# Shaping a minibinder against the endoribonuclease YbeY

The target is YbeY from a Chloroflexota bacterium, a member of an endoribonuclease family known for its role in ribosomal RNA maturation.

Target sequence: MPRHVIDISNDVESAIDVKATWLRRVVRGALASADLRDAVEVGLLLTGDDRVRQLNRDYRGEDRTTDVLAFALEESEVAFPRPSDALPSLGQVPSDALPSLGQVVVSYPQAVRQAAEYGHTVEREVAFLVVHGLLHLLGFDHQRPDDEARMLSKQEAIMTSLGLPRT

The binding site spans a patch of strands carrying Leu45, Phe71 and Gln103, a helix carrying Leu55, Asp58 and Tyr59, and loops that include Leu73, Glu74 and Pro99. The binder has 84 residues and meets this surface mainly through its fourth helix, with help from its third.

Starting binder: SEEIEKEVKEFVKRILREIKEAVKGKKDFDFPEVIKELAKMSEEELRKILKELKKEIRQGKLPILVKIELFFIIKIIKKMLKAL

Computed backbone of the complex, before any changes:
Amino acid sequence: MPRHVIDISNDVESAIDVKATWLRRVVRGALASADLRDAVEVGLLLTGDDRVRQLNRDYRGEDRTTDVLAFALEESEVAFPRPSDALPSLGQVPSDALPSLGQVVVSYPQAVRQAAEYGHTVEREVAFLVVHGLLHLLGFDHQRPDDEARMLSKQEAIMTSLGLPRT
Amino acid sequence: SEEIEKEVKEFVKRILREIKEAVKGKKDFDFPEVIKELAKMSEEELRKILKELKKEIRQGKLPILVKIELFFIIKIIKKMLKAL
């Protein structure tokens, strides 16, 4: 498995009951399920409702939810992950820098409320939102009906592989 | 070309410093002024700035909120290059 650079940050005002090491395992598991051949950089920020609302407003995404946002560095032409030697390596000089997949931002308070509403642990709900954001960065999109079904199926497979199946 | 490389790196360093200050709430980021500066640049300068910004995102261990702001600047540069 590639050595991904996974940047985990938390600026939630209250204590959170989710460890950075566990979140890193969730992200690694999701990236492994995407069959990436080369290492990438990706960031995950746990934050509050106000920060997510501000980001959502400022960037004017079509996303009407405030639980998770995804910010891609590049819009990928690829709907599925491809071997790194197919596109990104073209004309690229070898370097120490890893390509950035993007940044995922999750509202922790929203995740807590959703966990209670759905009858899940907070850890499961946070993992679900993280995986969802990562799939958006990987080029999965639910703007078309078949894209939504494909994304949901992929997400359930990843959650199962992490030991977090739907109950 | 070495002079352009130095100017590009200094521009990127200044932009990063200003964004970091803005993310921390210490001052506003003057986005219109930055756009004005970019609009005066050549295609070669814009492409080098784009390359340098992507490098900083990949290597620099930047705060996530700083990276998100840089993504916006990158999108603007790409639009400018497409219009050329």

Every structure and binding outcome here comes from prediction, and none has been measured. Each variant mutates the binder and is compared with the working design, the best one so far. Both chains begin with a phenylalanine at position 71, so watch which is meant.

## 1. F72I

The binder's Phe72, on helix 4, rests against the target's Tyr59. After F72I, the predicted affinity for the target is higher, and this becomes the working design.

Ile72 keeps that contact and also reaches the target's Asp58 and Phe71. The binder's Ile68 gains the target's Leu55, although its Glu69 loses a hydrogen bond to Tyr59. The smaller, branched side chain probably lets the helix settle more snugly.

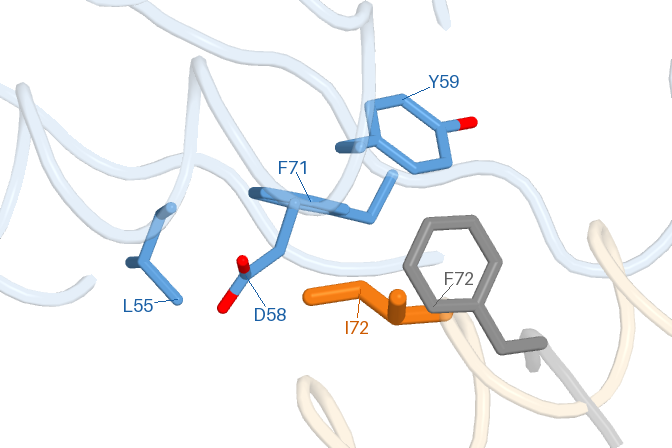
F72I beside target Leu55, Asp58, Tyr59 and Phe71, with the old side chain gray, the new one orange and target residues blue. These views use one predicted model apiece and draw its polar contacts as dashes; the text follows the consensus of the predictions, so the two can differ.

## 2. I68W+K78Y

The binder's Ile68 sits among the target's Leu55, Phe71, Gln103 and Val105, while its Lys78 bonds to the target's Leu73 backbone and pairs with Glu74. Here I68W+K78Y sharply lowers predicted binding, and the pair is dropped.

No reliable bound structure emerges. Tryptophan may overfill the space at 68, and tyrosine cannot form a salt bridge, so either could be responsible.

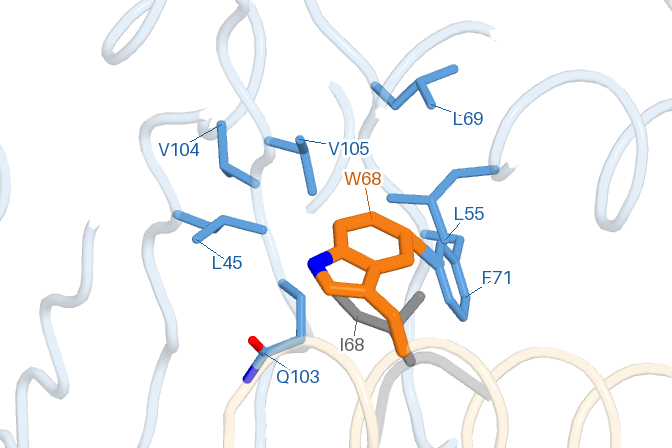
I68W with target Leu45, Leu55, Phe71, Gln103 and Val105.

## 3. L65W+I68V

The binder's Leu65 lies against the target's Leu45 and Arg51, one helical turn from the binder's Ile68. Should L65W+I68V be adopted, the target is expected to be held more weakly, so the working design stays.

The binder's placement becomes uncertain. A bulky ring at 65 could prop the helix away from the target, but this variant cannot separate that from the trimming at 68.

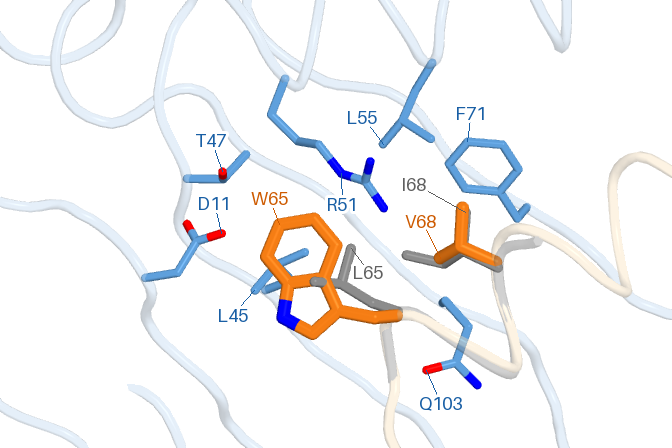
L65W+I68V with target Leu45, Arg51, Leu55, Phe71 and Gln103.

## 4. I64V+L65R+F71W

The binder's Ile64 covers the target's Gly43, Leu44, Leu45 and Gln103, with Leu65 next door. The binder's Phe71 touches the target's Phe71, Ala72, Leu73, Gly102 and Gln103. This trio greatly weakens predicted affinity and is set aside.

The model finds no dependable way to dock it. Arginine at 65 might repel the target's Arg51, and tryptophan at 71 might crowd the surface.

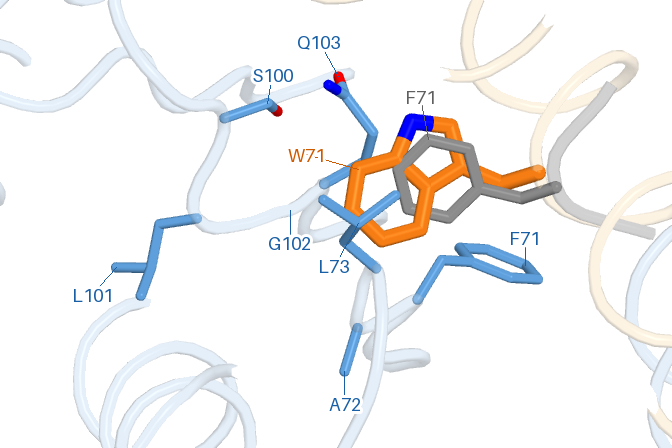
F71W with target Phe71, Ala72, Leu73, Gly102 and Gln103.

## 5. R58I+K67Q+F71L

On helix 3, the binder's Arg58 only grazes the target's loops. Its Lys67 forms a salt bridge with the target's Glu41, and its Phe71 lies across the target's Phe71 and Leu73. The model says R58I+K67Q+F71L leaves the interface about as strong as before, and it is not kept.

Ile58 meets the target's Leu73 and Val93, Gln67 trades the salt bridge for a hydrogen bond to Gln103, and Leu71 covers less surface. Gains and losses may cancel, but an aromatic ring at 71 appears dispensable.

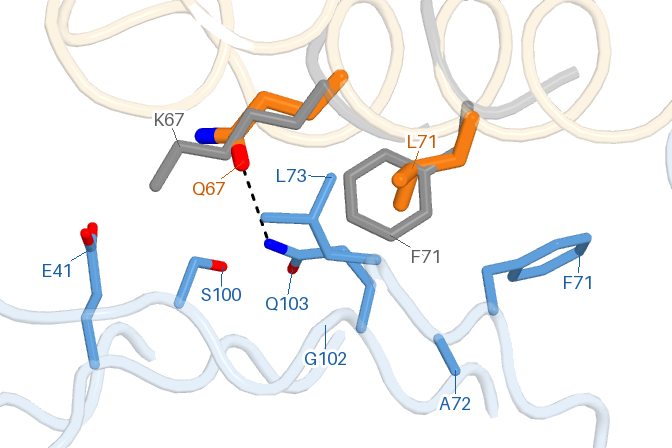
K67Q+F71L with target Glu41, Phe71, Leu73 and Gln103.

## 6. I68V+F71I

The binder's Ile68 and Phe71 both lean on the target's Phe71 and Gln103. What I68V+F71I does to predicted binding is strengthen it greatly, making this the working design.

Val68 keeps the target's Leu55, Phe71 and Gln103 but releases Val105, and Ile71 touches only the target's Phe71. The binder's Ile64 gains the target's Asp7. The contacts shrink overall and do not explain the gain, though the slimmer pair may seat the helix better. Since I68V also featured in variant 3, suspicion there shifts toward L65W.

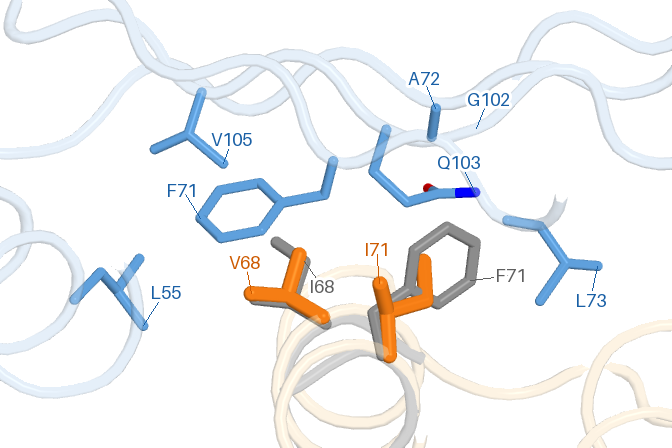
I68V+F71I with target Leu55, Phe71, Leu73, Gln103 and Val105.

## 7. L65V

The binder's Leu65 still touches the target's Leu45 and Arg51. After L65V, the predicted affinity is about the same, and leucine stays.

Val65 keeps the target's Arg51 but loses Leu45, while the binder's Glu69 picks up the target's Leu55. The contact between position 65 and Leu45 therefore seems to contribute little.

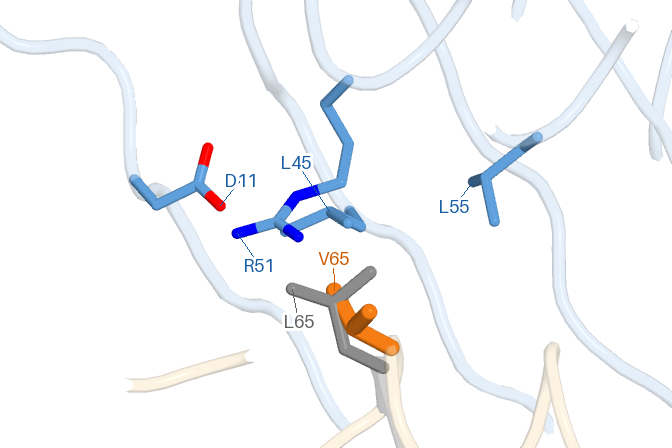
L65V with target Asp11, Leu45, Arg51 and Leu55.

## 8. I64F+I72S

The binder's Ile64 lies on the target's strands around Gly43, and its Ile72 meets the target's Asp58, Tyr59 and Phe71. Here I64F+I72S steeply lowers modelled binding and is discarded.

The complex cannot be predicted with confidence. Phenylalanine may be too large to sit against the strands, while serine removes most of the nonpolar surface at 72.

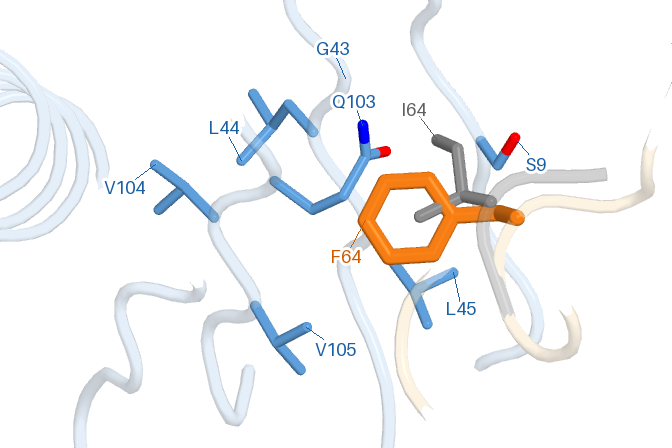
I64F with target Gly43, Leu44, Leu45 and Gln103.

## 9. V68W+I72R+K75D

The binder's Val68 and Ile72 flank the target's Phe71. Its Lys75 rests on the target's Tyr59, bonds to the Ala72 backbone and pairs with Glu75. Should V68W+I72R+K75D be adopted, the target is predicted to be held far more weakly, so none is retained.

No trustworthy arrangement results. Each mutation has a plausible cost: bulk at 68, a charge in the nonpolar patch at 72, and an acid facing the target's Glu75.

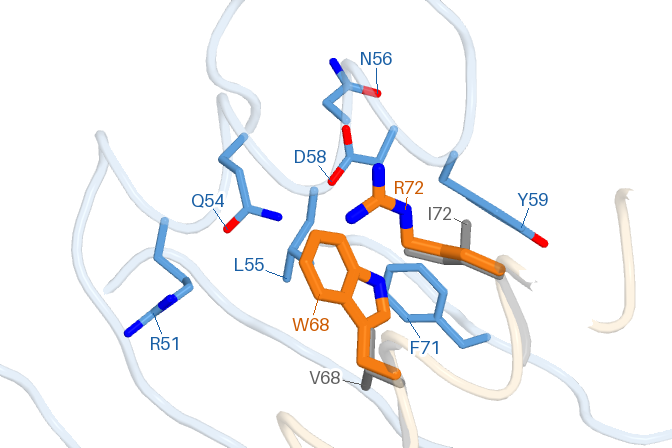
V68W+I72R laid onto the earlier design's pose, with target Leu55, Asp58, Tyr59 and Phe71.

## 10. K54L+V68Y

The binder's Lys54 forms salt bridges with the target's Glu74 and Glu77, and its Val68 nestles among the target's Leu55, Phe71 and Gln103. This pair severely weakens predicted affinity, and the working design stands.

The binding mode is unresolved. Losing the charge at 54 may matter, but so may the recurring problem of a large ring at 68.

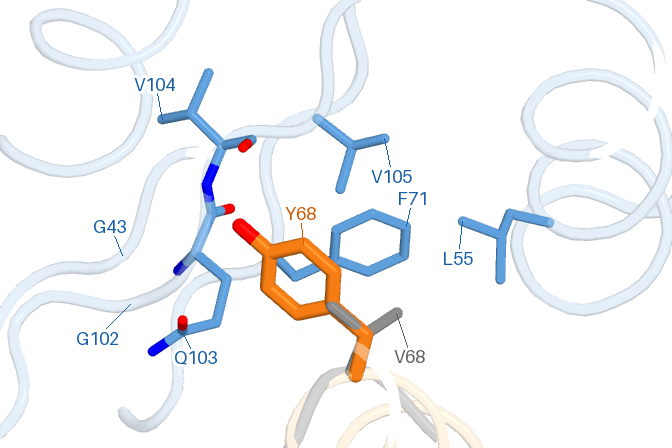
V68Y laid onto the earlier design's pose, with target Leu55, Phe71, Gln103 and Val105.

## 11. K55N+K78R

The binder's Lys55 has no steady target contact, and its Lys78 now only brushes the target's Leu73 and Glu77. The model says K55N+K78R strengthens the interface, and both mutations join the working design.

Arg78 bonds to the target's Leu73 backbone, pairs with Glu74 and lies against Glu75. The binder's Lys75 also gains a hydrogen bond to the target's Tyr59 backbone. Asn55 makes no lasting contact, so arginine's reach and multiple donors are the likelier explanation, though the two are not tested apart.

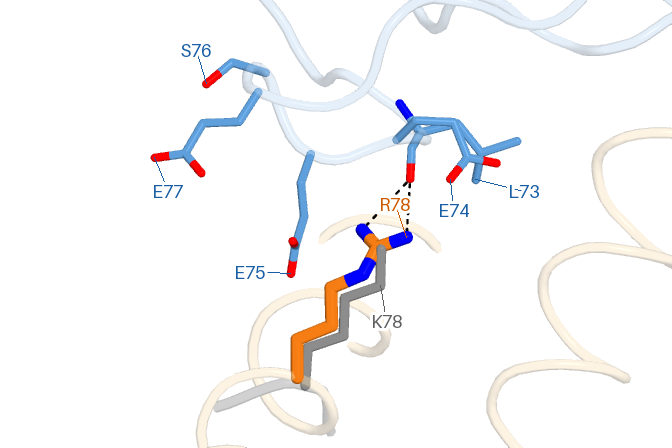
K78R with target Leu73, Glu74, Glu75 and Glu77.

## 12. D28H+I64V

The binder's Asp28, in a loop, has no regular partner, while its Ile64 touches the target's Asp7, Gly43, Leu44, Leu45 and Gln103. What D28H+I64V does to predicted binding is leave it roughly as is, and neither is carried forward.

Val64 preserves those contacts, and the binder's Lys67 gains a salt bridge with the target's Asp7. His28 hydrogen-bonds to the target's Gln54 as the binder's Glu69 lets go of it, which may be an even exchange.

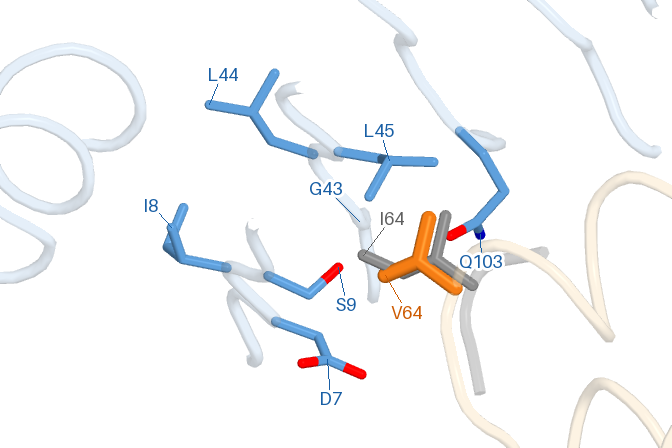
I64V with target Asp7, Gly43, Leu44, Leu45 and Gln103.

## 13. V68Y+R78F

The binder's Val68 sits against the target's Leu55, Phe71 and Gln103, and its Arg78 engages the target's loop from Leu73 to Glu75. After V68Y+R78F, the predicted affinity is much lower, and the pair is dropped.

No convincing complex is obtained. Phenylalanine forfeits arginine's polar bonds. Every variant with an aromatic residue at 68 has also fared very poorly, which suggests a size limit, although each carries other mutations.

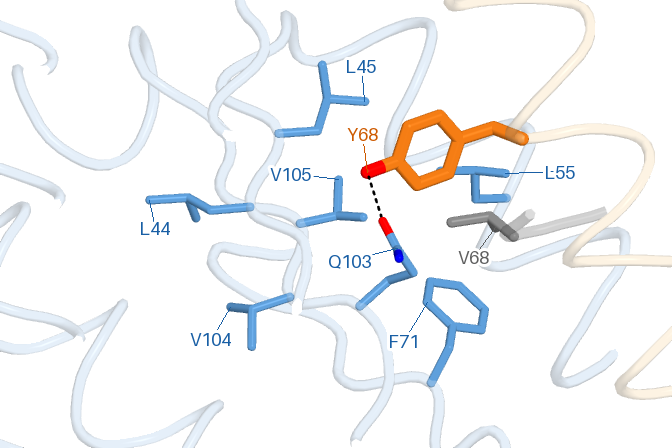
V68Y with target Leu45, Leu55, Phe71, Gln103 and Val105.

## 14. L53T+I64V

The binder's Leu53, on helix 3, makes no consistent target contact, and its Ile64 lies on the target's strands. Here L53T+I64V keeps predicted binding about steady, so the working design is unchanged.

Thr53 likewise finds no partner, Val64 holds the same contacts, and the binder's Lys67 again pairs with the target's Asp7. Valine appears acceptable at 64, which points to the other mutations as the trouble in variant 4.

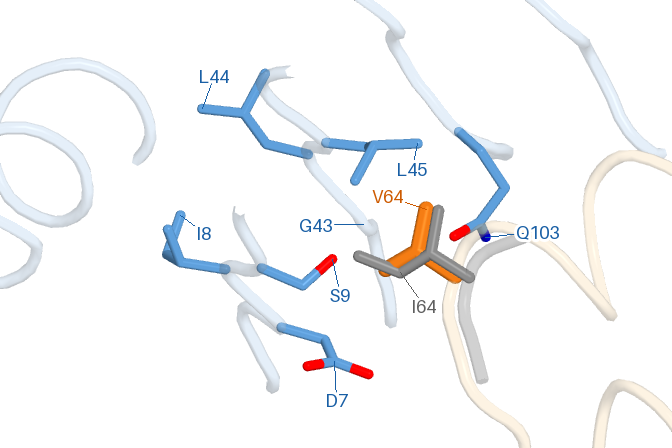
I64V with target Asp7, Gly43, Leu44, Leu45 and Gln103.

## 15. R58F+L65M+E69K

The binder's Arg58 now touches the target's Leu73 and pairs with Glu74, and its Leu65 meets the target's Leu45 and Arg51. Its Glu69 bonds to the target's Gln54 but sits near the like-charged Asp58. Should R58F+L65M+E69K be adopted, the target is expected to be held more tightly, and so it becomes the working design.

Phe58 spreads over the target's Leu73, Val93, Pro99 and Ser100, and Met65 contacts Arg51 and Leu55. Lys69 only skims the surface, while the binder's Asp28 takes over the bond to Gln54. Better nonpolar burial and relief of charge repulsion could both contribute.

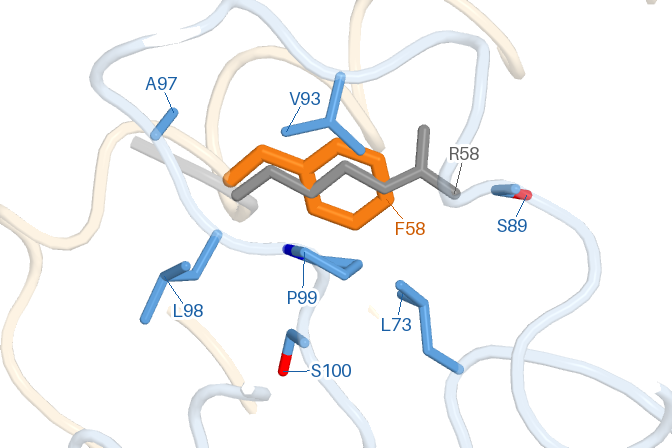
R58F with target Leu73, Val93, Pro99 and Ser100.

## 16. F31Y+I72M

The binder's Phe31, on helix 2, leans on the target's Asp58, and its Ile72 touches the target's Asp58, Tyr59 and Phe71. This pair weakens predicted affinity and is not adopted.

Met72 keeps the same partners, but Tyr31 slips from Asp58, and the binder's Lys75 loses its bond to the target's Tyr59 backbone. Those losses, or methionine's greater flexibility, may account for the decline.

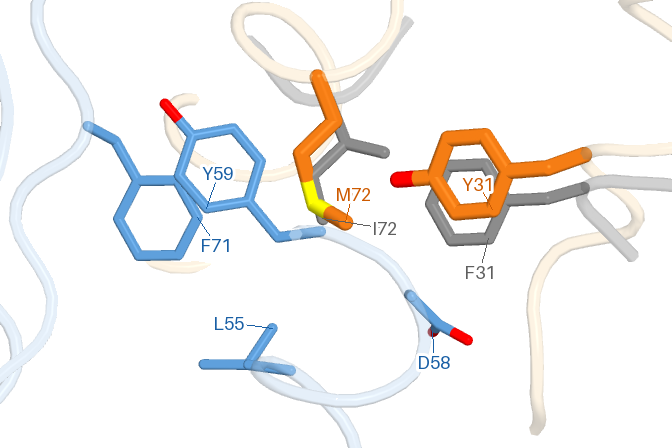
F31Y+I72M with target Leu55, Asp58, Tyr59 and Phe71.

## 17. I57V+I71W

The binder's Ile57 only grazes the target's Leu73 and Ser100, and its Ile71 contacts the target's Phe71 and Leu73. The model says I57V+I71W greatly weakens the interface, so both isoleucines stay.

Val57 meets the target's Leu73. Trp71 additionally reaches the target's Tyr59, Ala72 and Glu75 and bonds to the Ala72 backbone, yet the binder's Ile72 loses the target's Phe71. The ring may wedge its neighbor away, so touching more of the target need not mean fitting it better.

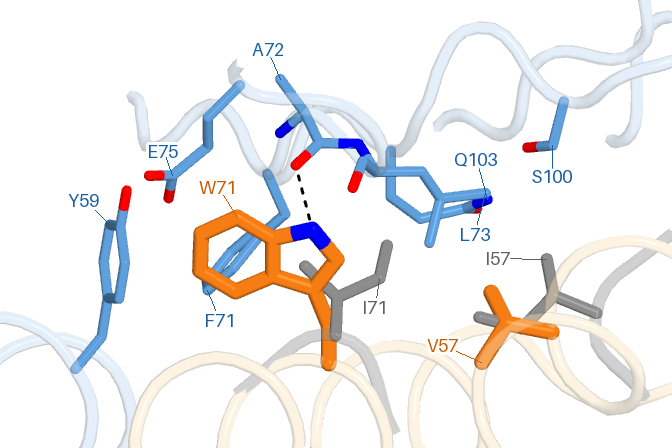
I57V+I71W with target Tyr59, Phe71, Ala72, Leu73 and Glu75.

## 18. I64T

The binder's Ile64 covers the target's Asp7, Gly43, Leu44, Leu45 and Gln103. What I64T does to predicted binding is weaken it, and isoleucine remains.

Thr64 keeps the target's Leu45 and hydrogen-bonds to Gln103, but loses Asp7, Gly43 and Leu44. Valine is similar in size and was tolerated, so the likely cost is placing a hydroxyl where nonpolar surface is needed.

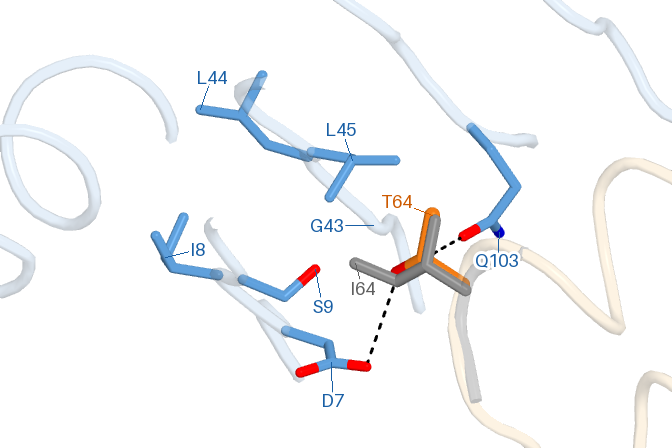
I64T with target Asp7, Gly43, Leu44, Leu45 and Gln103.

## What the predictions favor

The best design overall is variant 15, carrying K55N+R58F+L65M+I68V+E69K+F71I+I72 substitution F72I+K78R. Its interface is modelled with confidence, and it is predicted to bind far better than the starting design.

Final binder: SEEIEKEVKEFVKRILREIKEAVKGKKDFDFPEVIKELAKMSEEELRKILKELKNEIFQGKLPIMVKVKLIIIIKIIRKMLKAL

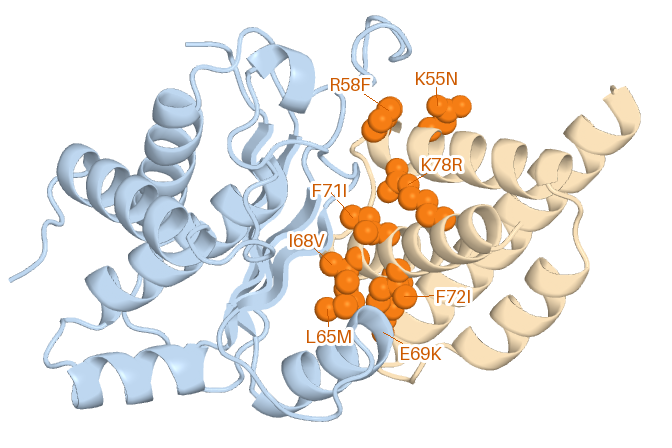
The final complex, with the target pale blue, the binder pale orange and side chains that differ from the start as orange spheres.

The predictions favor compact, branched, nonpolar side chains along the binder's helix 4. Isoleucine or valine suits position 64, over the target's Gly43 and Leu45, while Val68, Ile71 and Ile72 gather around the target's Phe71. Position 65 accepts leucine, valine or methionine.

Around that core, the favored binder offers positive charge to the target's acids: Lys67 to Glu41, Lys54 and Arg78 to Glu74, and Lys82 to Glu75. It also places Phe58 against the target's Leu73 and Pro99 and has no acid at 69, though those changes arrived together.

The predictions argue against large rings at binder positions 64, 65 and 68, tryptophan at 71, polar or charged residues in the core, and loss of positive charge facing the target's acidic loop. Most of those warnings rest on combined mutations, and only the cost of threonine at 64 is shown in isolation.